# Mutating a minibinder against a DUF4303 protein

Our target was a DUF4303 domain-containing protein from Actinomycetes.

Target sequence: MSFDELADRLVVAGRAAFREARERNRGETFYSFALFSDVFAAYILPTCGTEEGLLRVAESYLAEFGGTVEEQAATLRWSPADSPYHMLGEEHFEGVLELLNRRGDPWQRLDDPDRDAFDAEVGGRFEACFRALARLDEEGLFGRGAERERVVVNILQGDQSEESILDNARRLNPPEALVRLERDMGEWAPG

Starting binder sequence: MKKMYFKIKKIKEKFPEELEEEFDEIVDEFEDSEEEIEENPNKFNYFLDKLDYLYYQYKVKKK

The two are predicted to dock like this:
């Protein structure tokens, strides 16, 4: 079974969700758009971040823990769970989730003796995410030129290493868009 | 640990009320693991992943 239908549905869903995010938050400066998933792509849902949303959540952490708002924002910038816009537009992904269910729940297949088939399914789901985001990027959804360079497009997971975050981002973004992300992931880079 | 509890609180504010009991069970497990998490903070991500999976199952079953 090919993953072309999944990629097509992800394009339609992502376009709708990210346009809604921009329309509902006109005037805000977006720095991140991502598809968010578990480690096996049992679900795929939208997330995004803005400088204003980041500041707002950083102020709530500042009020609780002190320090400076800049220090709090630095720890939160690349955390989708902390974004006030995490899963914004998720209703557009119902068709995606329906298709993923029809293909099967990977968590119910952990003991499947055919490990190659399991790995191929999980890998294919993530490749569909990459293809969909690349198509949306070609459409200009994430901006062009200097505007594009201010935005990181990514595939993010709740349990994800900094190396995996960077590997995914490098597939999806021009290097100019990754300067801050590379710096913020810190010690992963070879010394 | 205090920032981890604050993050869980913020996540709970966005969670469906129907899942409150299951959510609290995962939080109890997190609390039981505090010493382990203090030694290896990456283990917190396991609990975030459990919460994401719980939400996914709710979305699927809501049909």
């Amino acid at each position: 079974m090919s993953f072309d239908e999944l990629a097509d549905r992800l394009v339609v869903a992502g376009r709708a969700a990210f346009r809604e995010a921009r329309e509902r938050n006109r005037g805000e400066t977006f720095y991140s758009f991502a598809l968010f998933s578990d480690v096996f792509a049992a679900y795929i849902l939208p997330t995004c971040g803005t400088e204003e949303g980041l500041l707002r959540v950083a102020e709530s952490y500042l009020a609780e823990f002190g320090g400076t708002v800049e220090e709090q924002a630095a720890t939160l910038r690349w955390s989708p769970a902390d974004s006030p816009y995490h899963m914004l537009g998720e209703e557009h992904f119902e068709g995606v989730l329906e298709l993923l269910n029809r293909r099967g729940d990977p968590w119910q297949r952990l003991d499947d003796p055919d490990r190659d088939a399991f790995d191929a399914e999980v890998g294919g789901r993530f490749e569909a995410c990459f293809r969909a985001l690349a198509r949306l990027d070609e459409e200009g959804l994430f901006g062009r030129g200097a505007e594009r360079e201010r935005v990181v497009v990514n595939i993010l997971q709740g349990d994800q290493s900094e190396e995996s975050i960077l590997d995914n981002a490098r597939r999806l973004n021009p290097p100019e868009a990754l300067v801050r992300l590379e710096r913020d992931m810190g010690e992963w880079a070879p010394g | 640990m205090k920032k981890m509890y604050f993050k869980i609180k913020k996540i709970k504010e966005k969670f469906p009320e129907e899942l409150e009991e299951e959510f609290d069970e995962i939080v109890d497990e997190f609390e039981d693991s505090e010493e382990e998490i203090e030694e290896n903070p990456n283990k917190f991500n396991y609990f975030l992943d459990k919460l994401d999976y719980l939400y996914y199952q709710y979305k699927v079953k809501k049909k």

Every structure and outcome here came from computational prediction rather than measurement, so real binding may differ.

## Step 1: F6Y+K14L+Y53H

We began with F6Y+K14L+Y53H. In the binder's first helix, Phe6 lay against target Ser60, Tyr61, Glu64 and Phe65, and Lys14 hydrogen-bonded to the backbone of target Ser83. In its third helix, Tyr53 hydrogen-bonded to target Asp105 and touched Trp107.

Of the two, the starting design and this variant, the better predicted binder was the starting design, which remained our working design. The variant could not be placed reliably on the target, leaving no contacts to explain the loss.

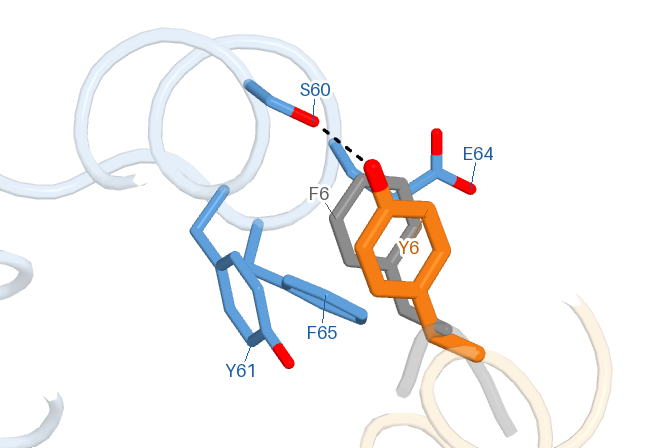
F6Y is shown with the old side chain in gray, the new one in orange, and target Ser60, Tyr61, Glu64 and Phe65 in blue. These views use one predicted model apiece and draw its polar contacts as dashes; a bond that most other predictions lack is treated as absent in the text.

## Step 2: F6Y

Next came F6Y alone, changing the ring that rested on the target helix from Ser60 to Phe65.

The computed verdict was neutral for binding, and the mutation was not kept. Binder Tyr6 occupied the same patch and added a hydrogen bond to target Ser60, with no evident benefit. That suggested the previous loss had involved K14L, Y53H or the combination of mutations.

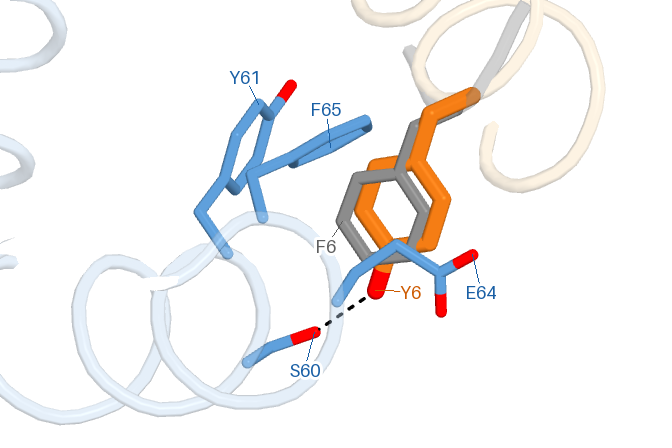
F6Y is shown beside target Ser60, Tyr61, Glu64 and Phe65.

## Step 3: F6Y+N42K+D52T

In F6Y+N42K+D52T, the same ring swap joined two third-helix mutations. Binder Asn42 had no lasting partner, while Asp52 touched target Phe36 and hydrogen-bonded to Tyr43.

This variant's predicted binding was stronger than that of the working design, so all three mutations were carried forward. Tyr6 again bonded to target Ser60, Lys42 formed a salt bridge with target Glu162, and Thr52 simply leaned on target Tyr43. Binder Asn45 also gained a hydrogen bond to the backbone of target Gly158. Adding a positive charge and removing a negative one plausibly suited this acidic target, though neither change was tested alone.

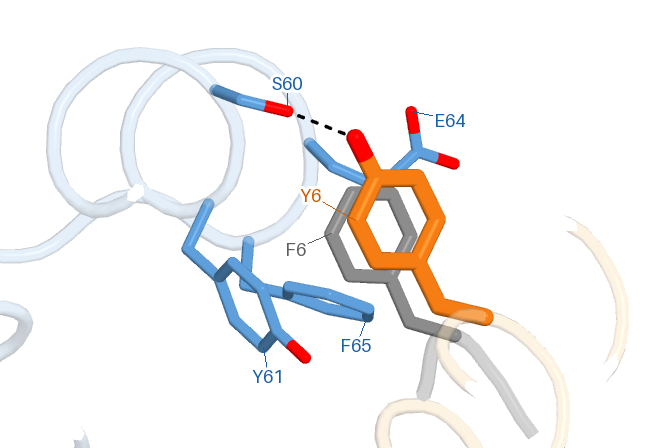
F6Y appears with target Ser60, Tyr61, Glu64 and Phe65.

## Step 4: D49H

D49H replaced a third-helix aspartate that hydrogen-bonded to target Tyr43 and touched Gly158.

For the binder carrying D49H, the modelled association was on par with the working design, so Asp49 stayed. The histidine lay against target Asp38 and Trp107 instead, perhaps trading one set of contacts for another of similar worth.

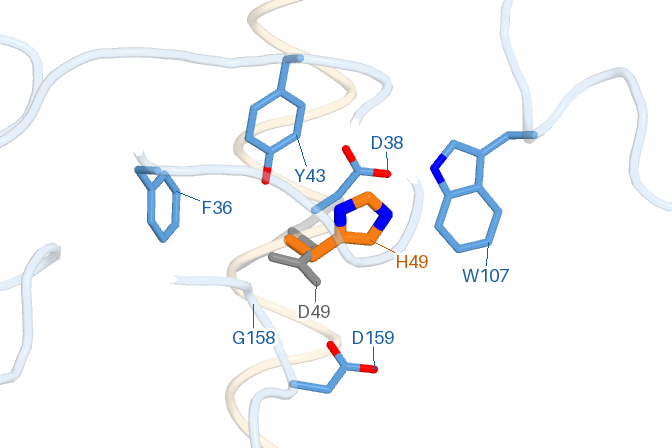
D49H is shown among target Phe36, Asp38, Tyr43, Trp107 and Gly158.

## Step 5: K2R+K7F+D49A

Then came K2R+K7F+D49A. Binder Lys2 only grazed target Phe65, Lys7 touched target Tyr61 and formed a salt bridge with Asp82, and binder Asp49 still bonded to target Tyr43.

In this variant, predicted recognition of the target was poorer than in the working design, and it was set aside. The binder shifted: Arg2 met target Tyr61 and Phe65, Phe7 met target Ala81 and His86, and Ala49 met target Phe36 and Tyr43. The Asp82 salt bridge vanished, as did binder Lys3's hold on target Tyr61, Phe65 and Gln72. Those losses may have outweighed the gains.

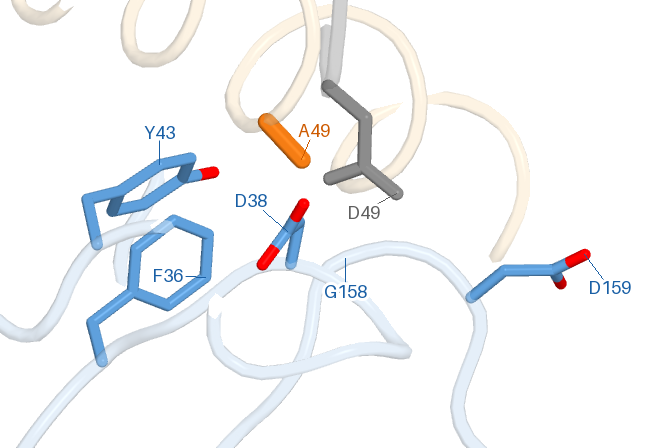
D49A is shown near target Phe36, Asp38, Tyr43 and Gly158.

## Step 6: K61S

K61S shortened a lysine in the binder's tail that made no consistent contact with the target.

Of the two, the working design and the K61S variant, neither was the better predicted binder, and Lys61 stayed. Serine found no partner either, which probably explained the indifference.

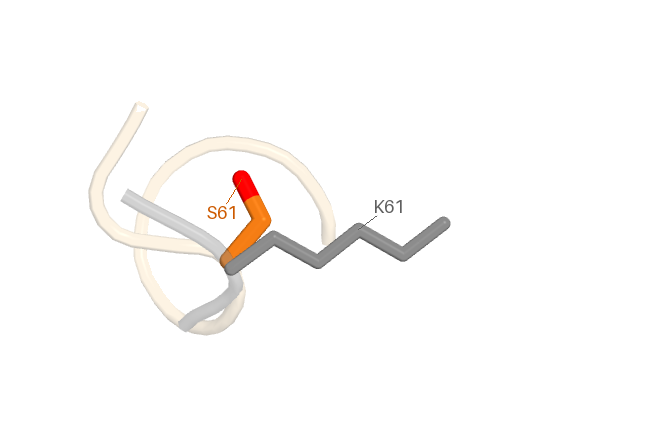
K61S is shown with no target residue near enough to draw.

## Step 7: D49Y+T52F+Y55I

D49Y+T52F+Y55I ran along one face of the third helix. Binder Asp49 and Thr52 both contacted target Tyr43, while Tyr55 rested on target Met87 and hydrogen-bonded to Glu90.

The computed verdict was destabilizing for binding, and the working design stood. No trustworthy arrangement of the complex emerged. Two added rings might have crowded the interface, and isoleucine lacked tyrosine's hydroxyl, but those remained chemical guesses.

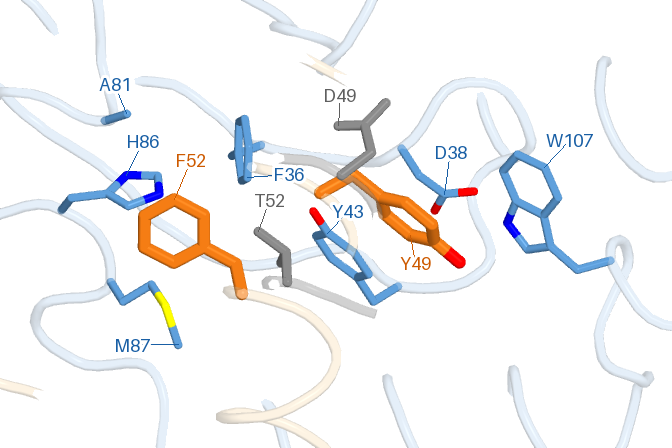
D49Y and T52F are shown with target Phe36, Asp38, Tyr43, Met87 and Trp107.

## Step 8: V60Y

At the end of the third helix, V60Y replaced a valine that touched target Asn101.

When this variant was assessed, its predicted binding was stronger than the working design's, and V60Y was carried forward. Binder Tyr60 lay against target Glu90 and Leu97 and hydrogen-bonded to Glu90. The likely advantage was a broader side chain, tipped with a donor that could reach the carboxylate.

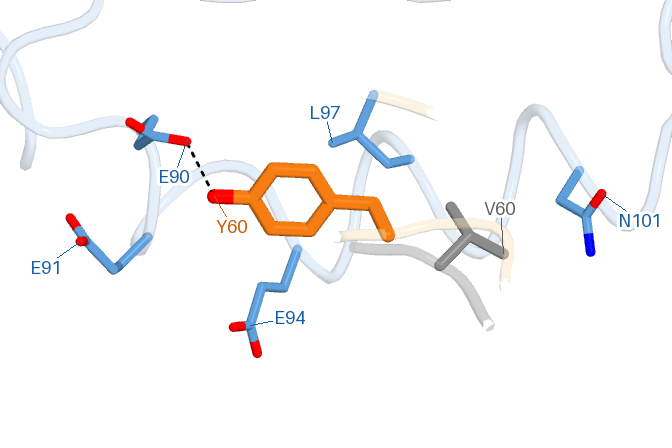
V60Y is shown beside target Glu90, Glu91, Glu94, Leu97 and Asn101.

## Step 9: Y6K

Y6K took us back to the first helix, where Tyr6 bonded to target Ser60 and nestled against Tyr61, Glu64 and Phe65.

For the binder carrying Y6K, the modelled association was heavily disfavored relative to the working design, so Tyr6 stayed. Yet lysine kept all those neighbors and added a salt bridge to target Glu64, so the contacts alone did not explain the drop. Since phenylalanine and tyrosine had performed alike, the patch probably favored an aromatic ring against its own rings.

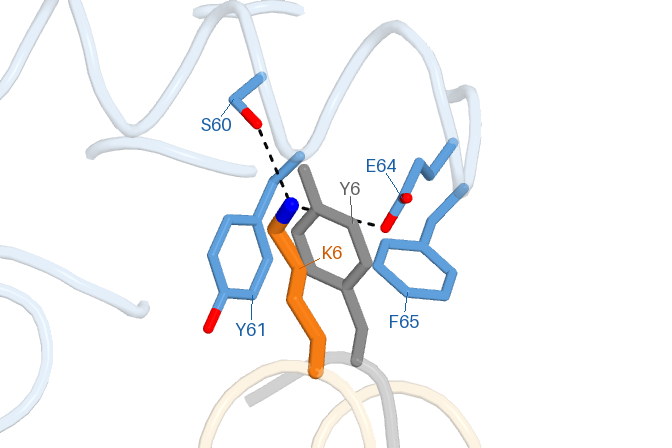
Y6K is shown against target Ser60, Tyr61, Glu64 and Phe65.

## Step 10: F47Y+D49H+Y56M

F47Y+D49H+Y56M fell within the third helix. Binder Phe47 had no regular target partner, Asp49 by now only brushed target Tyr43 and Gly158, and Tyr56 lay on target Tyr43 and Leu97.

In this variant, predicted recognition was greatly improved over the working design, and all three mutations were kept. Tyr47 still had no partner. His49 settled against target Phe36, Asp38 and Gln157, hydrogen-bonding to Tyr43 and the Gln157 backbone. Met56 met target Leu45 and Leu97, a plausible home for a flexible, nonpolar chain. Elsewhere, binder Lys42, Tyr46 and Gln57 picked up target Asp159, Trp107 and Asn101, respectively. Because D49H alone had been neutral, any benefit from histidine apparently depended on the surrounding sequence.

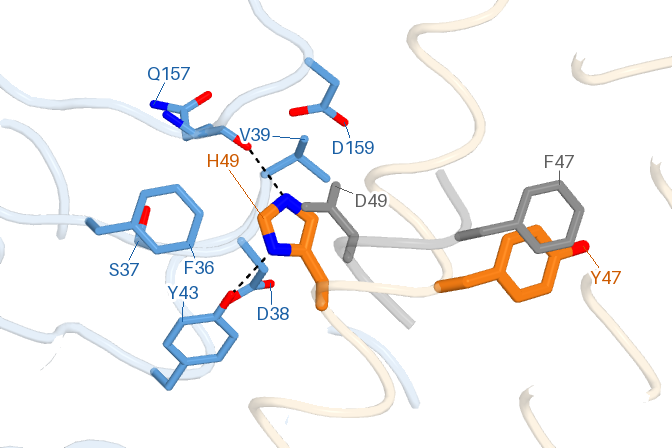
D49H and F47Y are shown with target Phe36, Asp38, Tyr43 and Gln157.

## Step 11: Y60R

Y60R replaced the binder tyrosine that now lay along target Glu90, Glu91 and Glu94, still bonded to Glu90.

Of the two, the better predicted binder was by far the working design, which we retained. Arg60 went to target Leu97 and Asn101 rather than the glutamates, and the contacts just gained by binder Lys42, Tyr46 and Gln57 disappeared. Even beside an acidic patch, the ring's fit seemed to matter more than a positive charge.

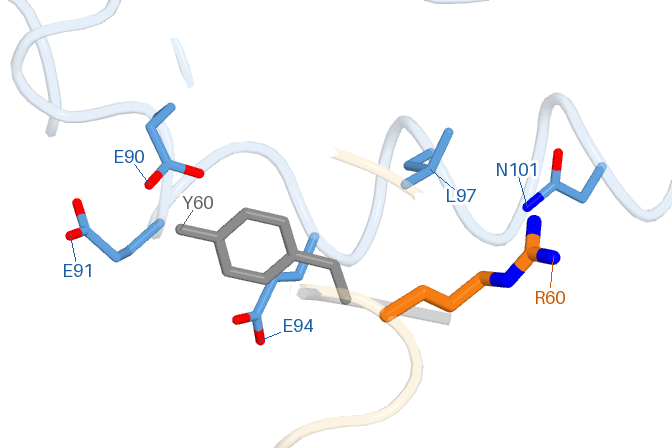
Y60R appears with target Glu90, Glu91, Glu94, Leu97 and Asn101.

## Step 12: K61S

K61S then returned, with the binder's tail lysine now just skimming target Asn101.

The computed verdict was neutral for binding, and the working design was unchanged. Ser61 made only glancing contact with target Leu97 and Asn101, so this position again seemed peripheral.

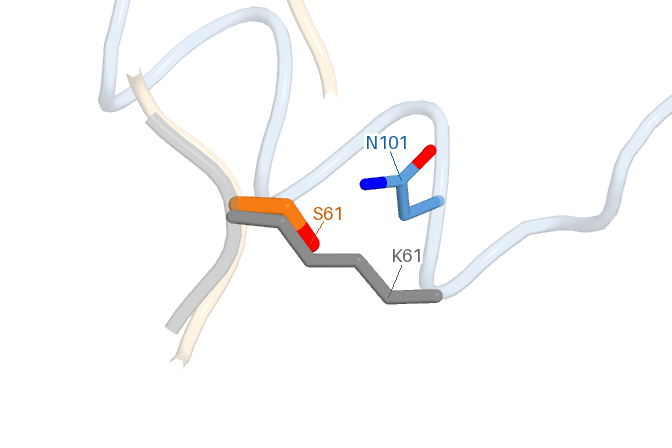
K61S is shown near target Asn101.

## Step 13: N45H+Y46L+M56F

Next was N45H+Y46L+M56F. Binder Asn45 touched target Gly158 and Asp159, bonding to the glycine's backbone. Tyr46 rested on target Trp107, and Met56 on target Leu45 and Leu97.

This variant's binding was predicted to be much weaker than that of the working design, and it was dropped. His45 preserved the asparagine's contacts, but Leu46 lost target Trp107, and Phe56 exchanged target Leu45 for Tyr43, just where tyrosine had sat. Either of those last two changes could have been costly, though this step could not separate the three mutations.

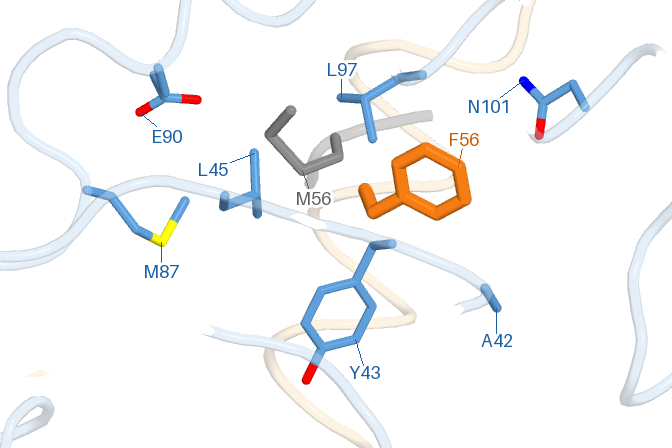
M56F is shown among target Tyr43, Leu45, Met87 and Leu97.

## Step 14: H49D

H49D restored the original aspartate in place of the histidine that touched target Phe36 and Asp38 and bonded to Tyr43 and the Gln157 backbone.

For the binder carrying H49D, the modelled association was strongly disfavored relative to the working design, so His49 stayed. Aspartate kept the bond to target Tyr43 but lost Phe36 and Gln157, and its charge sat beside target Asp38, probably causing repulsion. This single reversal isolated His49 as important in this background.

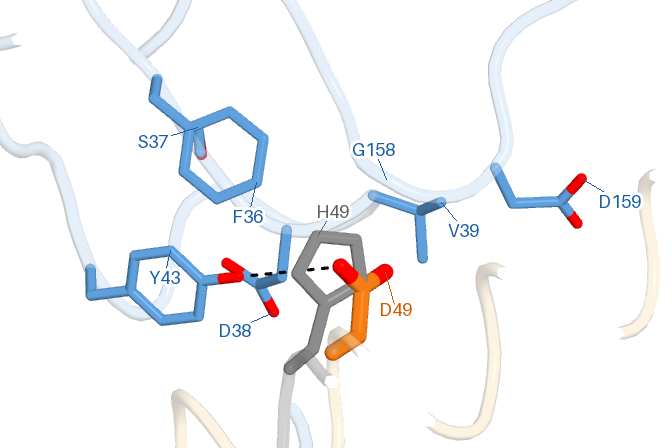
H49D is shown with target Phe36, Asp38, Tyr43 and Asp159.

## Step 15: K62Y

K62Y changed another lysine in the binder's tail, one in faint contact with target Glu94.

In the K62Y variant, predicted recognition was poorer than in the working design, and Lys62 stayed. Tyr62 found no stable partner, and binder Gln57 lost its bond to target Asn101, although binder Lys59 gained salt bridges to target Glu90 and Glu91. These mixed changes gave no clear explanation, but removing a positive charge near the glutamates may have hurt.

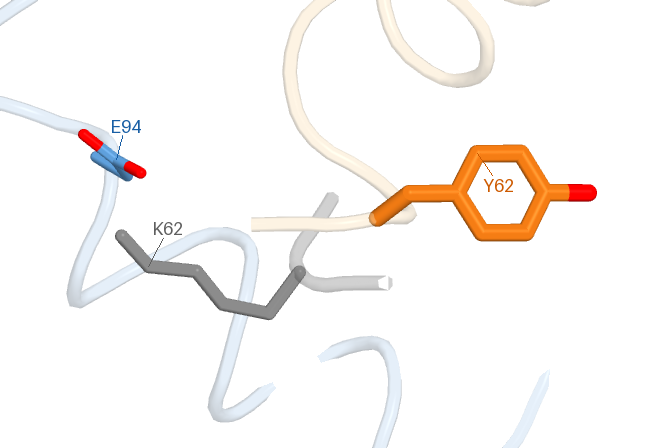
K62Y is shown near target Glu94.

## Step 16: Y6K+H49D+Y60S

Y6K+H49D+Y60S changed three binder rings: Tyr6 on target Tyr61, Glu64 and Phe65; His49 among target Phe36, Asp38, Tyr43 and Gln157; and Tyr60 along target Glu90, Glu91 and Glu94.

Between this variant and the working design, the better predicted binder was the working design, by a wide margin. Lys6 again paired with target Glu64, Asp49 sat beside target Asp38, and Ser60 contacted target Leu97 and Asn101. The result agreed with the earlier single mutations at these positions, though serine's own share was unknown.

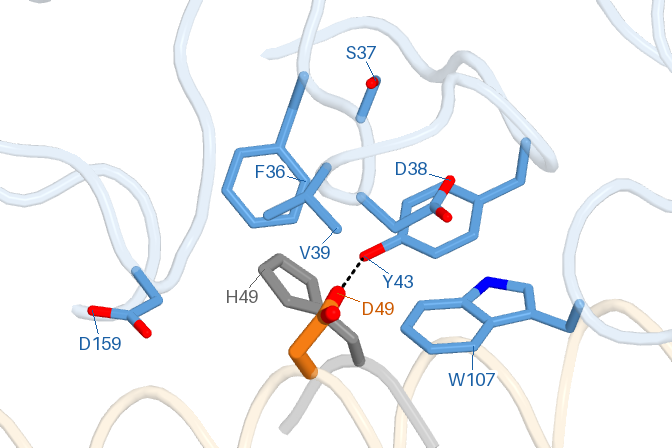
H49D appears among target Phe36, Asp38, Tyr43 and Trp107.

## What the target wanted

The best design overall came from step 10. It carried F6Y+N42K+F47Y+D49H+D52T+Y56M+V60Y and was predicted to bind far better than the start, with a confidently modelled interface.

Final binder sequence: MKKMYYKIKKIKEKFPEELEEEFDEIVDEFEDSEEEIEENPKKFNYYLHKLTYLYMQYKYKKK

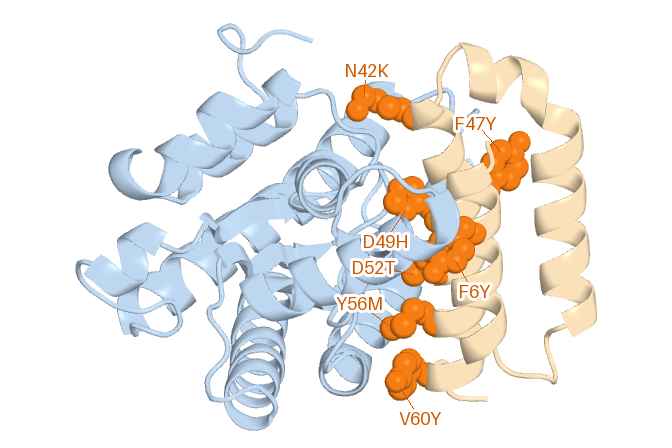
The final complex is shown with the target in pale blue, the binder in pale orange, and side chains that differ from the start as orange spheres.

Above all, the predictions favored three binder rings: tyrosine or phenylalanine at position 6, against target Tyr61 and Phe65; histidine at 49, bonding to target Tyr43 and Gln157; and tyrosine at 60, reaching target Glu90.

With support only from combined mutations, they also favored binder lysines at 7 and 42 near target acids, threonine at 52 beside target Tyr43, flexible methionine at 56 against the target's leucines, and tyrosines at 46, 53 and 55.

They disfavored lysine at binder position 6, arginine at 60, tyrosine at 62 and, once histidine had settled in, aspartate at 49. On this acidic target, positive charge seemed welcome at the edges of the interface, but it made a poor substitute for a well-seated ring.